Engineer: The target is a transposase IS200-like protein from Calycomorphotria hydatis, perhaps one domain of it: MYNDPIAYFLTWTTYGTWLSGDGRGWIRDDSSEIQSESLPLQFLSDAMLTEPAFILSKQQRMDIKSAIEERVKYKRWILHAINVRTNHVHVVVSTRETSGKQSMSQLKSWATRRLKQTQQDRQKWWTRGGSARSIFTDSSLESIIHYVLHEQ
The starting binder, a 63-residue minibinder, is: MTQEEKVEKKFEKGKEFYELKKKGELSPEEEERYYNVLDDLANMILAMALGGEYVPEDDEDLQ

The predicted pose of the binder on its target:
């Protein structure tokens, strides 16, 4: 380990929403390096879910934000930005010695516990895993905070 | 293996499961693996778009 990041940009999505709307369009926009015909995108749009895709209500988005703020405070981490949308969550957080992977796992778990308090008929909440981007400079941190808060 | 090669390999695995699922030929264990492959692929693409790293979910890491 050469440098410890000063923060992580964490993103994860709700169960099944990588299929919502135009899954091929979503992947096409995301796949500038892999948009060739060698990666046919149609099977993601045809995948069948074992329960309905999870779309966060306004109240659930507020509950998740509150739950994440609680966990960050309990861990004595620094929350720089959070944005909870209907189908994904962005968090920018400085952690002490917790990795981006582990910090995302903890935040997802804590959010799930809060959601279960008001919705008991669902088993699958999130896409497994997510994206973690290590942030090494104050300039990058500021840019990513702006993106999370203003360009979603 | 490059990130693009990893994505392509994961995509081919997903295609294999998809064809079996259409025929009703997936066992319950294989069906769970199918959805895990889809999640992995989605996250790999998401990470590429956001300039981050794909983070697989490992149940042992949640303990």
């Amino acid at each position: 380990m050469y440098n410890d990041p000063i923060a992580y940009f964490l993103t994860w999505t709700t169960y099944g929403t990588w299929l919502s709307g135009d899954g091929r369009g979503w992947i096409r926009d995301d796949s500038s390096e892999i948009q060739s015909e060698s990666l046919p995108l149609q099977f993601l749009s045809d995948a069948m879910l074992t329960e309905p895709a999870f779309i966060l209500s306004k109240q659930q988005r507020m509950d998740i934000k509150s739950a994440i703020e609680e966990r960050v405070k309990y861990k004595r981490w620094i929350l720089h930005a959070i944005n909870v949308r209907t189908n994904h969550v962005h968090v920018v957080v400085s952690t002490r010695e917790t990795s981006g992977k582990q910090s995302m796992s903890q935040l997802k778990s804590w959010a799930t516990r809060r959601l279960k308090q008001t919705q008991q008929d669902r088993q699958k909440w999130w896409t497994r895993g997510g994206s973690a981007r290590s942030i090494f400079t104050d300039s990058s941190l500021e840019s990513i905070i702006h993106y999370v808060l203003h360009e979603q | 293996m490059t990130q693009e090669e990893k994505v392509e390999k994961k995509f081919e695995k997903g295609k294999e499961f998809y064809e079996l699922k259409k025929k009703g030929e997936l066992s319950p264990e294989e069906e769970e693996r199918y959805y895990n492959v889809l999640d992995d692929l989605a996250n790999m693409i998401l990470a590429m778009a956001l300039g981050g790293e794909y983070v697989p979910e490992d149940d042992e890491d949640l303990q």
Where does the binder sit?

Analyst: Against a greasy helical patch on the target (Leu39, Pro40, Phe43, Leu44), the nearby Trp18 and Met48, a strand edge running from Gly130 to Arg133, and the loop around Arg128. The binder covers these with two helices and a short strand. Everything here, poses and rankings alike, is computed; no assay stands behind it, and whether any of these designs truly binds is unknown.

Engineer: Take the start as the reference. Assess whether leucine in place of Tyr34, with threonine for Glu4 and valine for Ala49, damages binding to the target.

Analyst: It doesn't; predicted binding is about level, so the reference stays. Tyr34, on the binder's second helix, only grazes the target's Phe43 and Ala47, while Leu34 rests on Met48. Positions 4 and 49 touch nothing steadily before or after. Elsewhere, Phe11 loses Phe43 and Glu57 loses a hydrogen bond to Gly129's backbone, so the new contact may simply be offset.

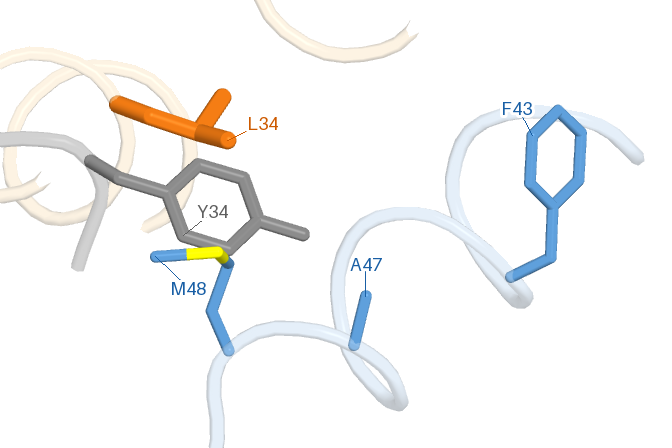
Leucine in place of the binder's Tyr34 (old side chain gray, new one orange), near the target's Phe43, Ala47 and Met48 (blue). The close-ups each come from a single predicted structure, whose polar contacts are dashed; the text follows the consensus of the predictions, so the two can differ.

Engineer: I'm planning to introduce methionine in place of Ala49, alone. What happens to binding?

Analyst: It is predicted to increase, and this mutant becomes the reference. Ala49, late in the second helix, has no steady target contact; Met49 reaches the target's Ile27. A longer nonpolar side chain probably suits that nonpolar neighbour. Around it, Tyr18 lets go of the target's Asp46, and Lys21 trades Met48 for a salt bridge with Glu51.

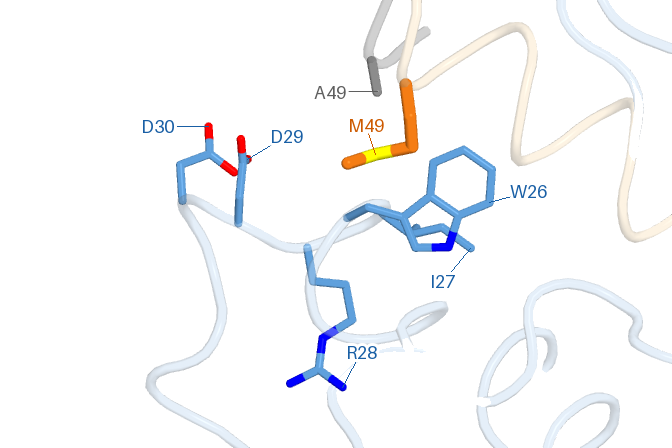
Methionine in place of the binder's Ala49, near the target's Trp26, Ile27 and Arg28.

Engineer: Say whether glutamate in place of Tyr35, threonine for Val37 and serine for Ala42 hurts or helps the binder's binding to the target.

Analyst: Helps, by prediction, and the triple mutant is the new reference. Tyr35, mid-helix, leans on the target's Glu51 and hydrogen-bonds to it. Glu35 instead bonds to Tyr15 and to Thr50, including Thr50's backbone. A polar side chain plausibly fits these polar partners. Thr37 touches nothing, as before, and Ser42 keeps Ala42's contacts with Trp18 and Leu44. The three substitutions come together, so none earns the credit alone.

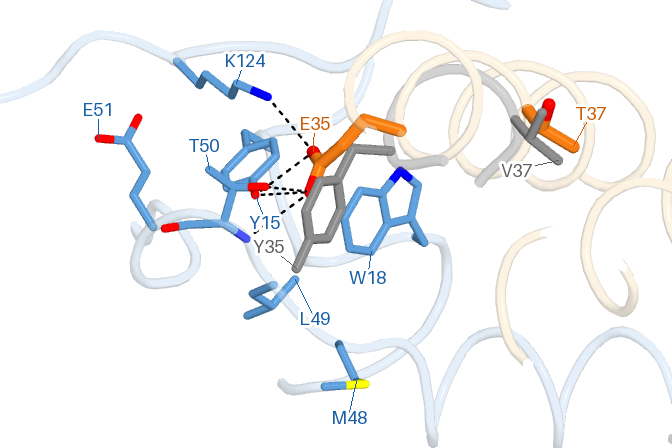
Glutamate in place of the binder's Tyr35 and threonine in place of Val37, near the target's Tyr15, Met48 and Thr50.

Engineer: Would valine in place of Lys15, tryptophan for Tyr34 and isoleucine for Glu53 strengthen how the binder grips the target?

Analyst: No, the grip is predicted to be far weaker; the reference holds. Lys15, on the first helix, lies along the target's Phe43, and the shorter valine loses it, perhaps for lack of reach. Trp34 gives up a hydrogen bond to Met48's backbone and presses on Leu44 and Met48 instead. Ile53 still pairs backbone to backbone with Ala132, so the loss of that pairing isn't the explanation.

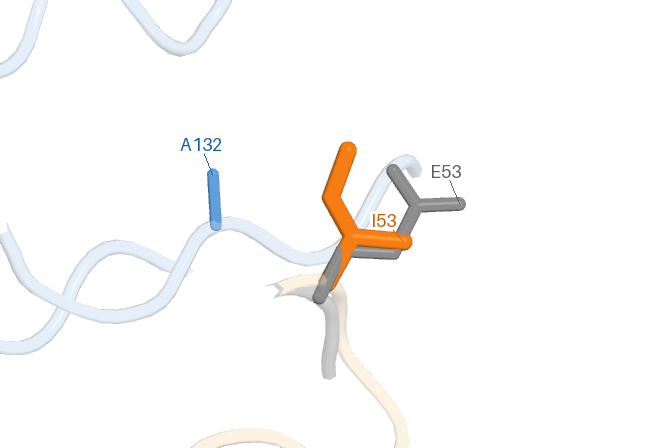
Isoleucine in place of the binder's Glu53, beside the target's Ala132.

Engineer: Assess whether glutamate in place of Leu46, with aspartate for Glu4 and asparagine for Glu57, damages binding.

Analyst: It does; binding is predicted to suffer badly, and the reference is unchanged. Leu46 nestles among the target's Thr11, Leu19, Trp26 and Ser131. The model can't place this mutant reliably, so there are no new contacts to read. A likely factor is a charge forced into a largely nonpolar pocket, though the changes at 4 and 57 aren't separated from it.

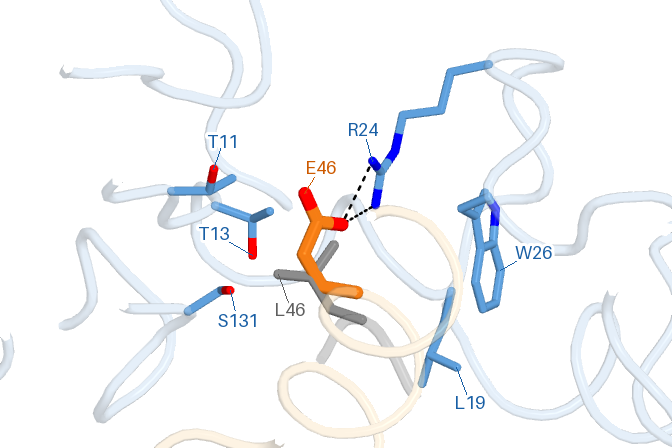
Glutamate in place of the binder's Leu46, near the target's Thr11, Leu19, Trp26 and Ser131.

Engineer: I'm planning to introduce aspartate in place of Phe11, methionine for Leu46, leucine for Glu57 and glutamate for Gln63. What happens to binding?

Analyst: It is predicted to decrease, so the reference stays. Phe11, on the first helix, covers the target's Leu39, Pro40 and Phe43; Asp11 keeps only Pro40, and a small charged group probably suits that greasy patch poorly. Met46 loses Leu19 but still lies against Thr11, Trp26 and Ser131. Leu57 drops Glu57's hydrogen bonds to Arg128 and Gly129. Position 63 is idle in both.

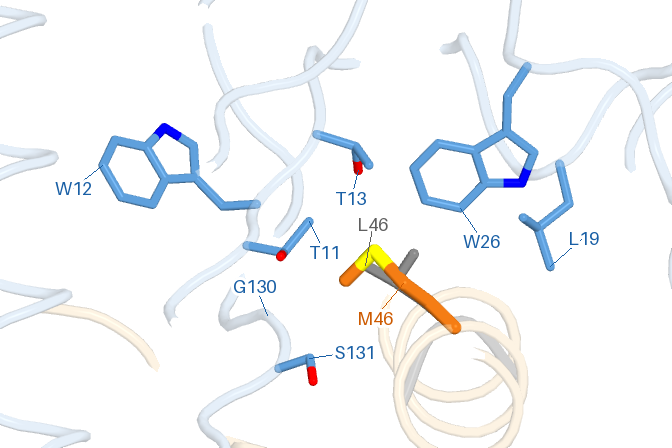
Methionine in place of the binder's Leu46, near the target's Thr11, Thr13, Trp26 and Ser131.

Engineer: Say whether tryptophan in place of Tyr18, leucine for Glu35, phenylalanine for Leu50 and histidine for Glu53 hurts or helps.

Analyst: Hurts, and by a large predicted margin; we keep the reference. There, Tyr18 covers the target's Phe43 and Met48, Glu35 bonds to Tyr15 and Thr50, Leu50 sits on Phe9 and Thr11, and Glu53 pairs with Ala132. The mutant's pose is too uncertain to say which of these survive. Leucine can't replace Glu35's side-chain hydrogen bonds, which may contribute.

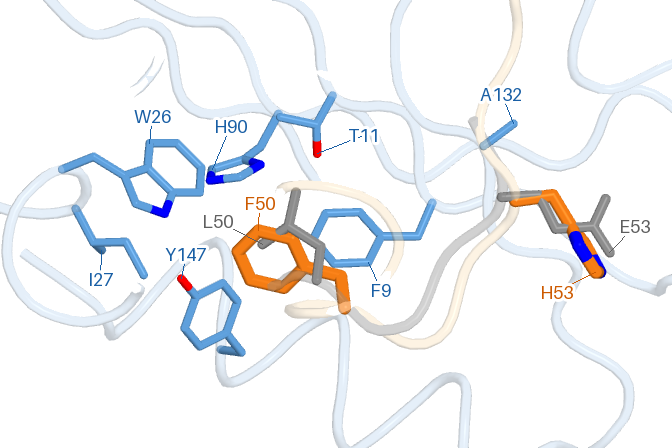
Phenylalanine in place of the binder's Leu50 and histidine in place of Glu53, near the target's Phe9, Thr11 and Ala132.

Engineer: Would proline in place of Gly51, leucine for Tyr34 and methionine for Gln63 strengthen the grip?

Analyst: No, the prediction is weaker binding, with no change of reference. Pro51, in the loop after the second helix, gains the target's Phe9 and Tyr147. But the whole binder shifts: Lys15 loses Phe43, Leu38 loses Trp18, and Leu34 cannot make Tyr34's hydrogen bond to Met48's backbone. Proline's rigidity may help drive the shift, but the mutant doesn't isolate it.

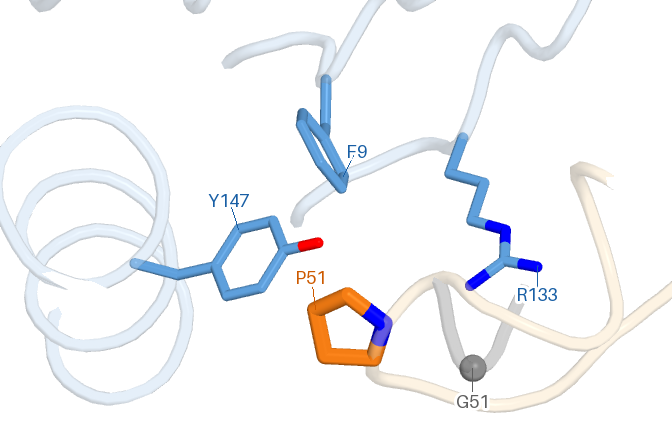
Proline in place of the binder's Gly51, with the old binder laid onto the new pose, near the target's Phe9, Arg133 and Tyr147.

Engineer: Assess whether methionine in place of Leu38, leucine for Glu53 and histidine for Gln63 damages binding.

Analyst: It does; a large predicted loss, and the reference stands. Yet the contacts hardly move. Met38, mid-helix, keeps the target's Trp18, Phe43 and Leu44 and loses only Ala47. Leu53 keeps its backbone pairing with Ala132, and position 63 stays idle. Nothing in these contacts accounts for so large a drop.

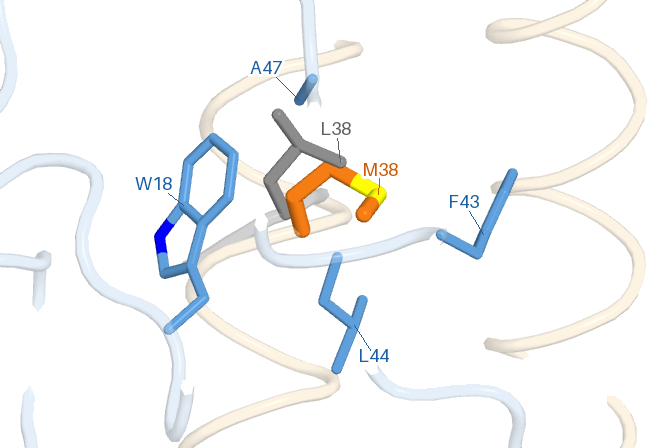
Methionine in place of the binder's Leu38, near the target's Trp18, Phe43, Leu44 and Ala47.

Engineer: I'm planning to introduce aspartate in place of Gly52, glutamine for Leu62 and phenylalanine for Gln63. What happens?

Analyst: Binding is predicted to fall sharply, so the reference remains. Gly52 only brushes the target's strand edge; Asp52 gains a hydrogen bond to Ser131 and contact with Arg133. Next door, however, Glu53 loses its backbone pairing with Ala132. Adding a side chain where glycine had none may disturb that pairing. Positions 62 and 63 touch nothing steadily either way.

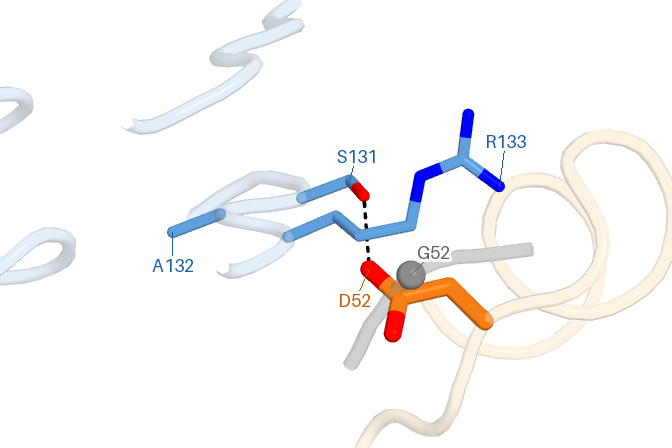
Aspartate in place of the binder's Gly52, near the target's Ser131, Ala132 and Arg133.

Engineer: Say whether histidine in place of Tyr18, glutamine for Glu35, aspartate for Asn43 and alanine for Glu57 hurts or helps.

Analyst: Helps, with a large predicted gain, and this mutant becomes the reference. His18 keeps the target's Phe43 and Met48. Gln35 still bonds to Tyr15, now reaches Met48's backbone, and touches Thr50 and Lys124. Asp43, facing the 127–130 loop, keeps its bond to Thr127 and swaps Arg128's backbone for those of Gly129 and Gly130. Ala57 gives up hydrogen bonds but stays against Arg128. The firmer hold on the glycines may matter, but the four substitutions can't be told apart.

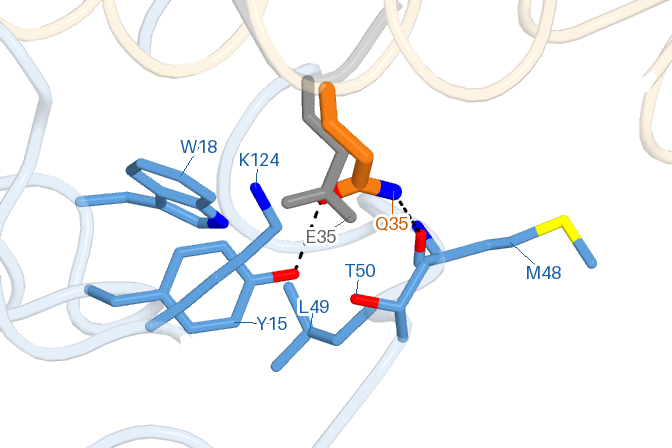
Glutamine in place of the binder's Glu35, near the target's Tyr15, Met48, Thr50 and Lys124.

Engineer: Would glycine in place of Ala47, alone, strengthen the grip?

Analyst: No, it is predicted to weaken it greatly; the reference is kept. Ala47, on the second helix, sits against the target's Ser131, and Gly47 touches nothing. Leu46 beside it also loses Thr13. Glycine tends to loosen helices, so the cost may go beyond one missing methyl group.

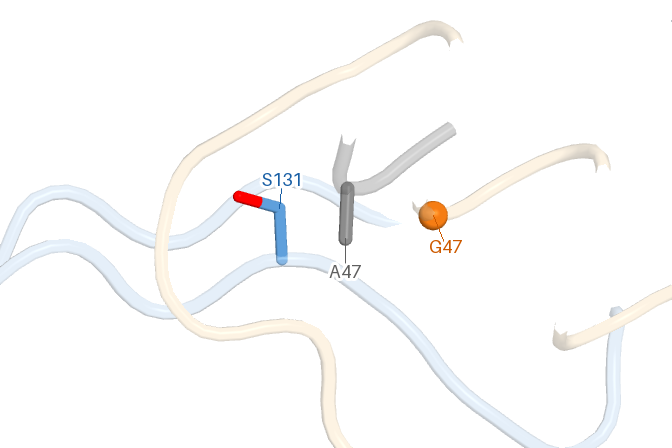
Glycine in place of the binder's Ala47, near the target's Ser131.

Engineer: Assess whether lysine in place of Leu41, again alone, damages binding.

Analyst: It does, severely, by prediction, and the reference doesn't move. Leu41 lies on the target's Pro40, Phe43 and Leu44, the heart of the greasy patch. No trustworthy pose emerges for Lys41, so its contacts are unknown, but a positive charge is probably a poor match for those nonpolar neighbours.

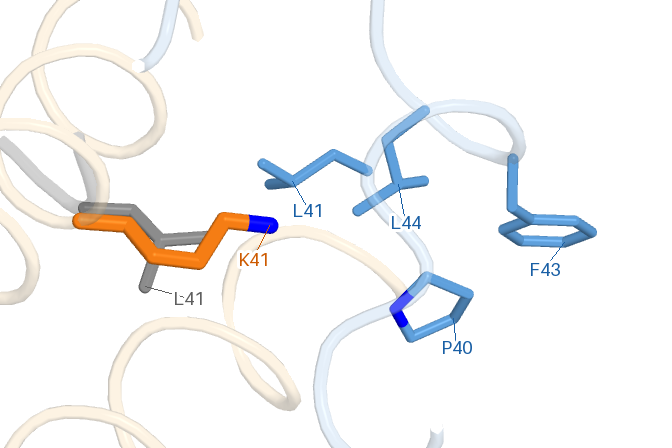
Lysine in place of the binder's Leu41, near the target's Pro40, Phe43 and Leu44.

Engineer: I'm planning to introduce serine in place of Asp43, glutamate for Phe11 and isoleucine for Val7. What happens?

Analyst: Predicted binding decreases, and the reference stays. Ser43 bonds to the backbones of the target's Arg128 and Gly130 but loses Thr127 and Gly129; serine is shorter, which may limit its reach. Glu11 keeps Pro40 and drops Leu39 and Phe43. Ile7 loses a faint touch on Pro40. The shares of 11 and 43 aren't separable.

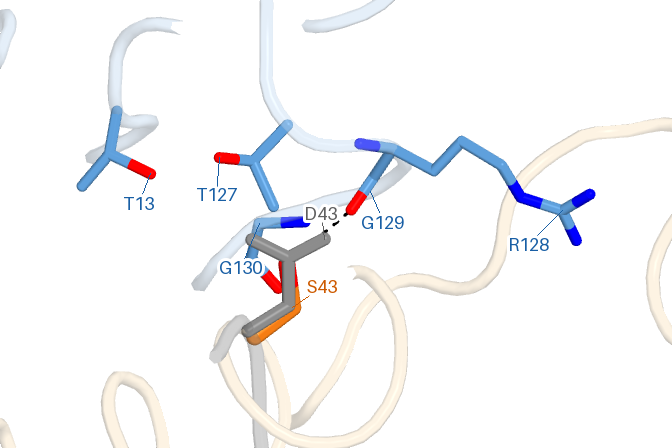
Serine in place of the binder's Asp43, near the target's Thr127, Arg128, Gly129 and Gly130.

Engineer: Say whether lysine in place of His18, aspartate for Gln35, asparagine for Asp43 and glutamate for Ala57 hurts or helps.

Analyst: Hurts, with a large predicted loss, so the reference holds. Several polar contacts are actually gained: Lys18 bonds to Asp46's backbone, Asp35 forms a salt bridge with the target's Lys124, and Glu57 bonds to Gly129's backbone. Against that, Asn43 loses its bonds to the backbones of Gly129 and Gly130, and Leu46 loses Thr13 and Gly130. Perhaps the new polar contacts don't repay those losses.

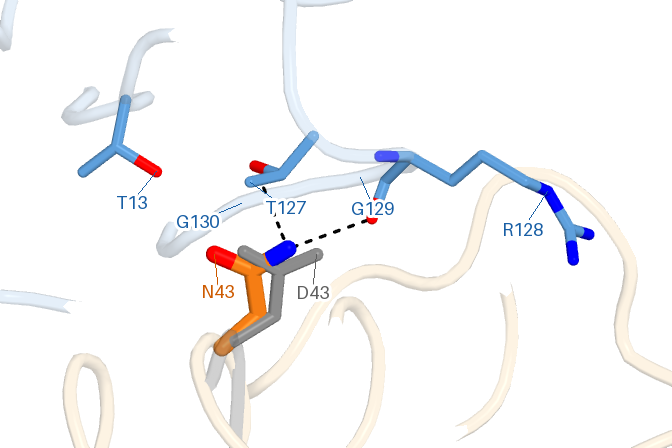
Asparagine in place of the binder's Asp43, near the target's Thr127, Arg128, Gly129 and Gly130.

Engineer: Would alanine in place of Ser42, with asparagine for Asp43 and glutamate for Ala57, strengthen the grip?

Analyst: No, a much weaker grip is predicted, and the reference is unchanged. Ala42 still touches the target's Trp18. Asn43 now loses Thr127 as well as the two glycine backbones, bonding only to Arg128's. Glu57 gains a salt bridge with Lys108. The weaker hold at 43 may be part of it, but asparagine at 43 and glutamate at 57 have arrived together in both of these mutants.

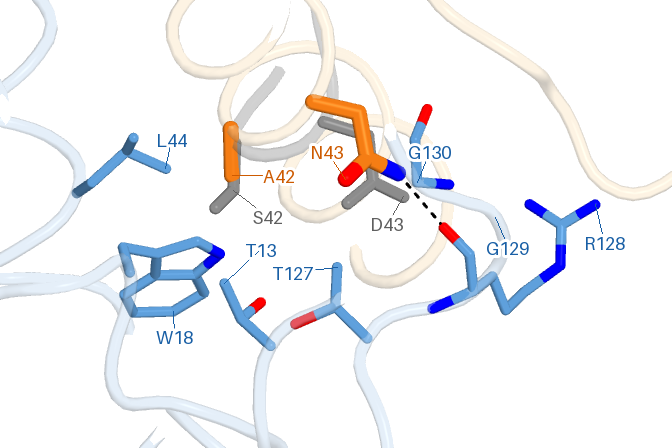
Asparagine in place of the binder's Asp43 and alanine in place of Ser42, near the target's Trp18, Thr127, Gly129 and Gly130.

Engineer: Assess whether asparagine in place of Lys15, alone, damages binding.

Analyst: It does; the predicted loss is large, and the reference remains. Asn15 still touches the target's Phe43 and even gains a hydrogen bond to Gln42. But Tyr34 loses Met48's backbone, Gln35 loses Lys124 and Leu38 loses Leu44. Asparagine is shorter than lysine and uncharged, which may matter, though the contacts don't show how the change spreads.

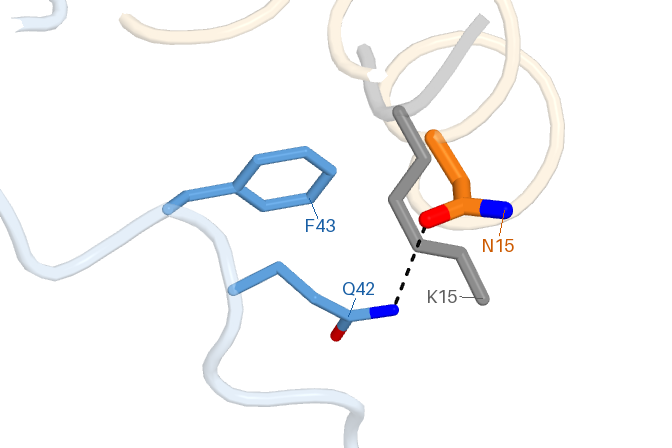
Asparagine in place of the binder's Lys15, near the target's Gln42 and Phe43.

Engineer: I'm planning to introduce leucine in place of Asp43, leucine for Asn36, serine for Lys22 and tyrosine for Gly51. What happens?

Analyst: Binding is predicted to drop steeply; the reference stays. Asp43 holds the 127–130 loop, Asn36 rests on the target's Arg128, and Lys22 and Gly51 make only faint contact. This mutant has no dependable pose. Leucine's side chain can't hydrogen-bond, so the hold at 43 is probably lost, but four changes are tangled here.

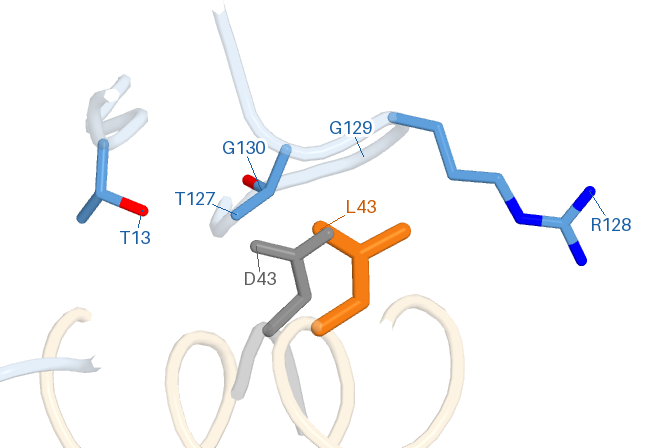
Leucine in place of the binder's Asp43, laid onto the earlier design's pose, near the target's Thr127, Arg128, Gly129 and Gly130.

Engineer: Say whether methionine in place of Lys21, leucine for Tyr34, glutamate for Ala47 and valine for Leu62 hurts or helps.

Analyst: Hurts, by a wide predicted margin, and the reference is kept. In it, Lys21 and Tyr34 lie on the target's Met48, Ala47 on Ser131 and Leu62 on Ser105. The mutant's placement is too unsure to compare. Glutamate is larger than alanine and charged, so it may crowd the tight spot at 47.

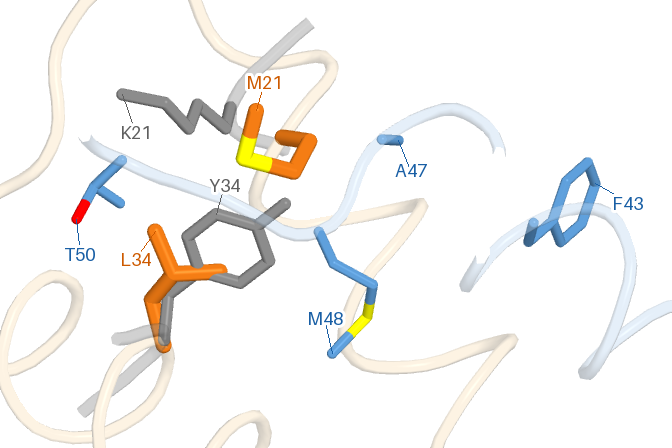
Leucine in place of the binder's Tyr34 and methionine in place of Lys21, near the target's Phe43, Ala47 and Met48.

Engineer: Which design finishes on top?

Analyst: The mutant that brought in His18, Gln35, Asp43 and Ala57, which also carries Thr37, Ser42 and Met49 from earlier. It is predicted to be far better than the start, with a confidently modelled interface: MTQEEKVEKKFEKGKEFHELKKKGELSPEEEERYQNTLDDLSDMILAMMLGGEYVPADDEDLQ

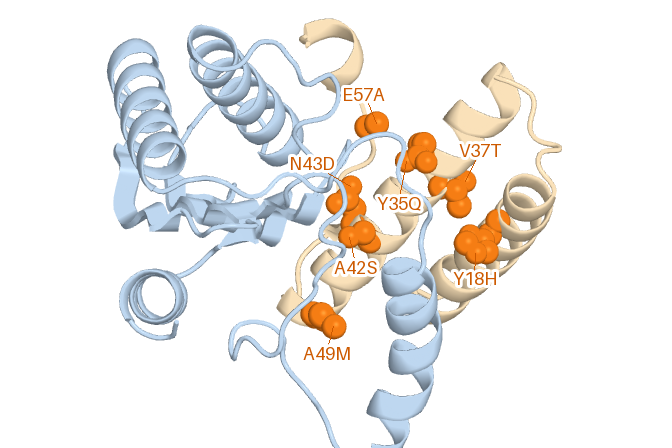
The whole final complex, target pale blue and binder pale orange, with the side chains that differ from the start as orange spheres.

Engineer: So what does this target want from a binder?

Analyst: The predictions favor a nonpolar helix face over the target's Leu39, Pro40, Phe43 and Leu44. Leucine at 41 has the clearest support, since lysine there fails alone. Phenylalanine at 11 and leucine at 46 fit the same picture, though their replacements always came in company. Keep Lys15 along Phe43, and a small alanine at 47: glycine alone is costly, and glutamate fares badly in a group. Methionine at 49 helps by itself.

Around that core, polar side chains should meet polar partners. Position 35 favors glutamine near Tyr15, Met48's backbone and Lys124; glutamate also served, while leucine and aspartate appeared only in losing groups. Position 43 favors aspartate, bonding to Thr127 and the backbones of Gly129 and Gly130; asparagine, serine and leucine all came with losses, never alone.

Preserve the backbone pairing of Glu53 and Val55 with Ala132 and Gly130, and be wary of changing Glu53, Gly51 or Gly52, although none was tested singly. Above all, avoid charge in the greasy patch, and don't assume an extra hydrogen bond or salt bridge will pay for lost fit: several mutants gained one and were still predicted to bind worse.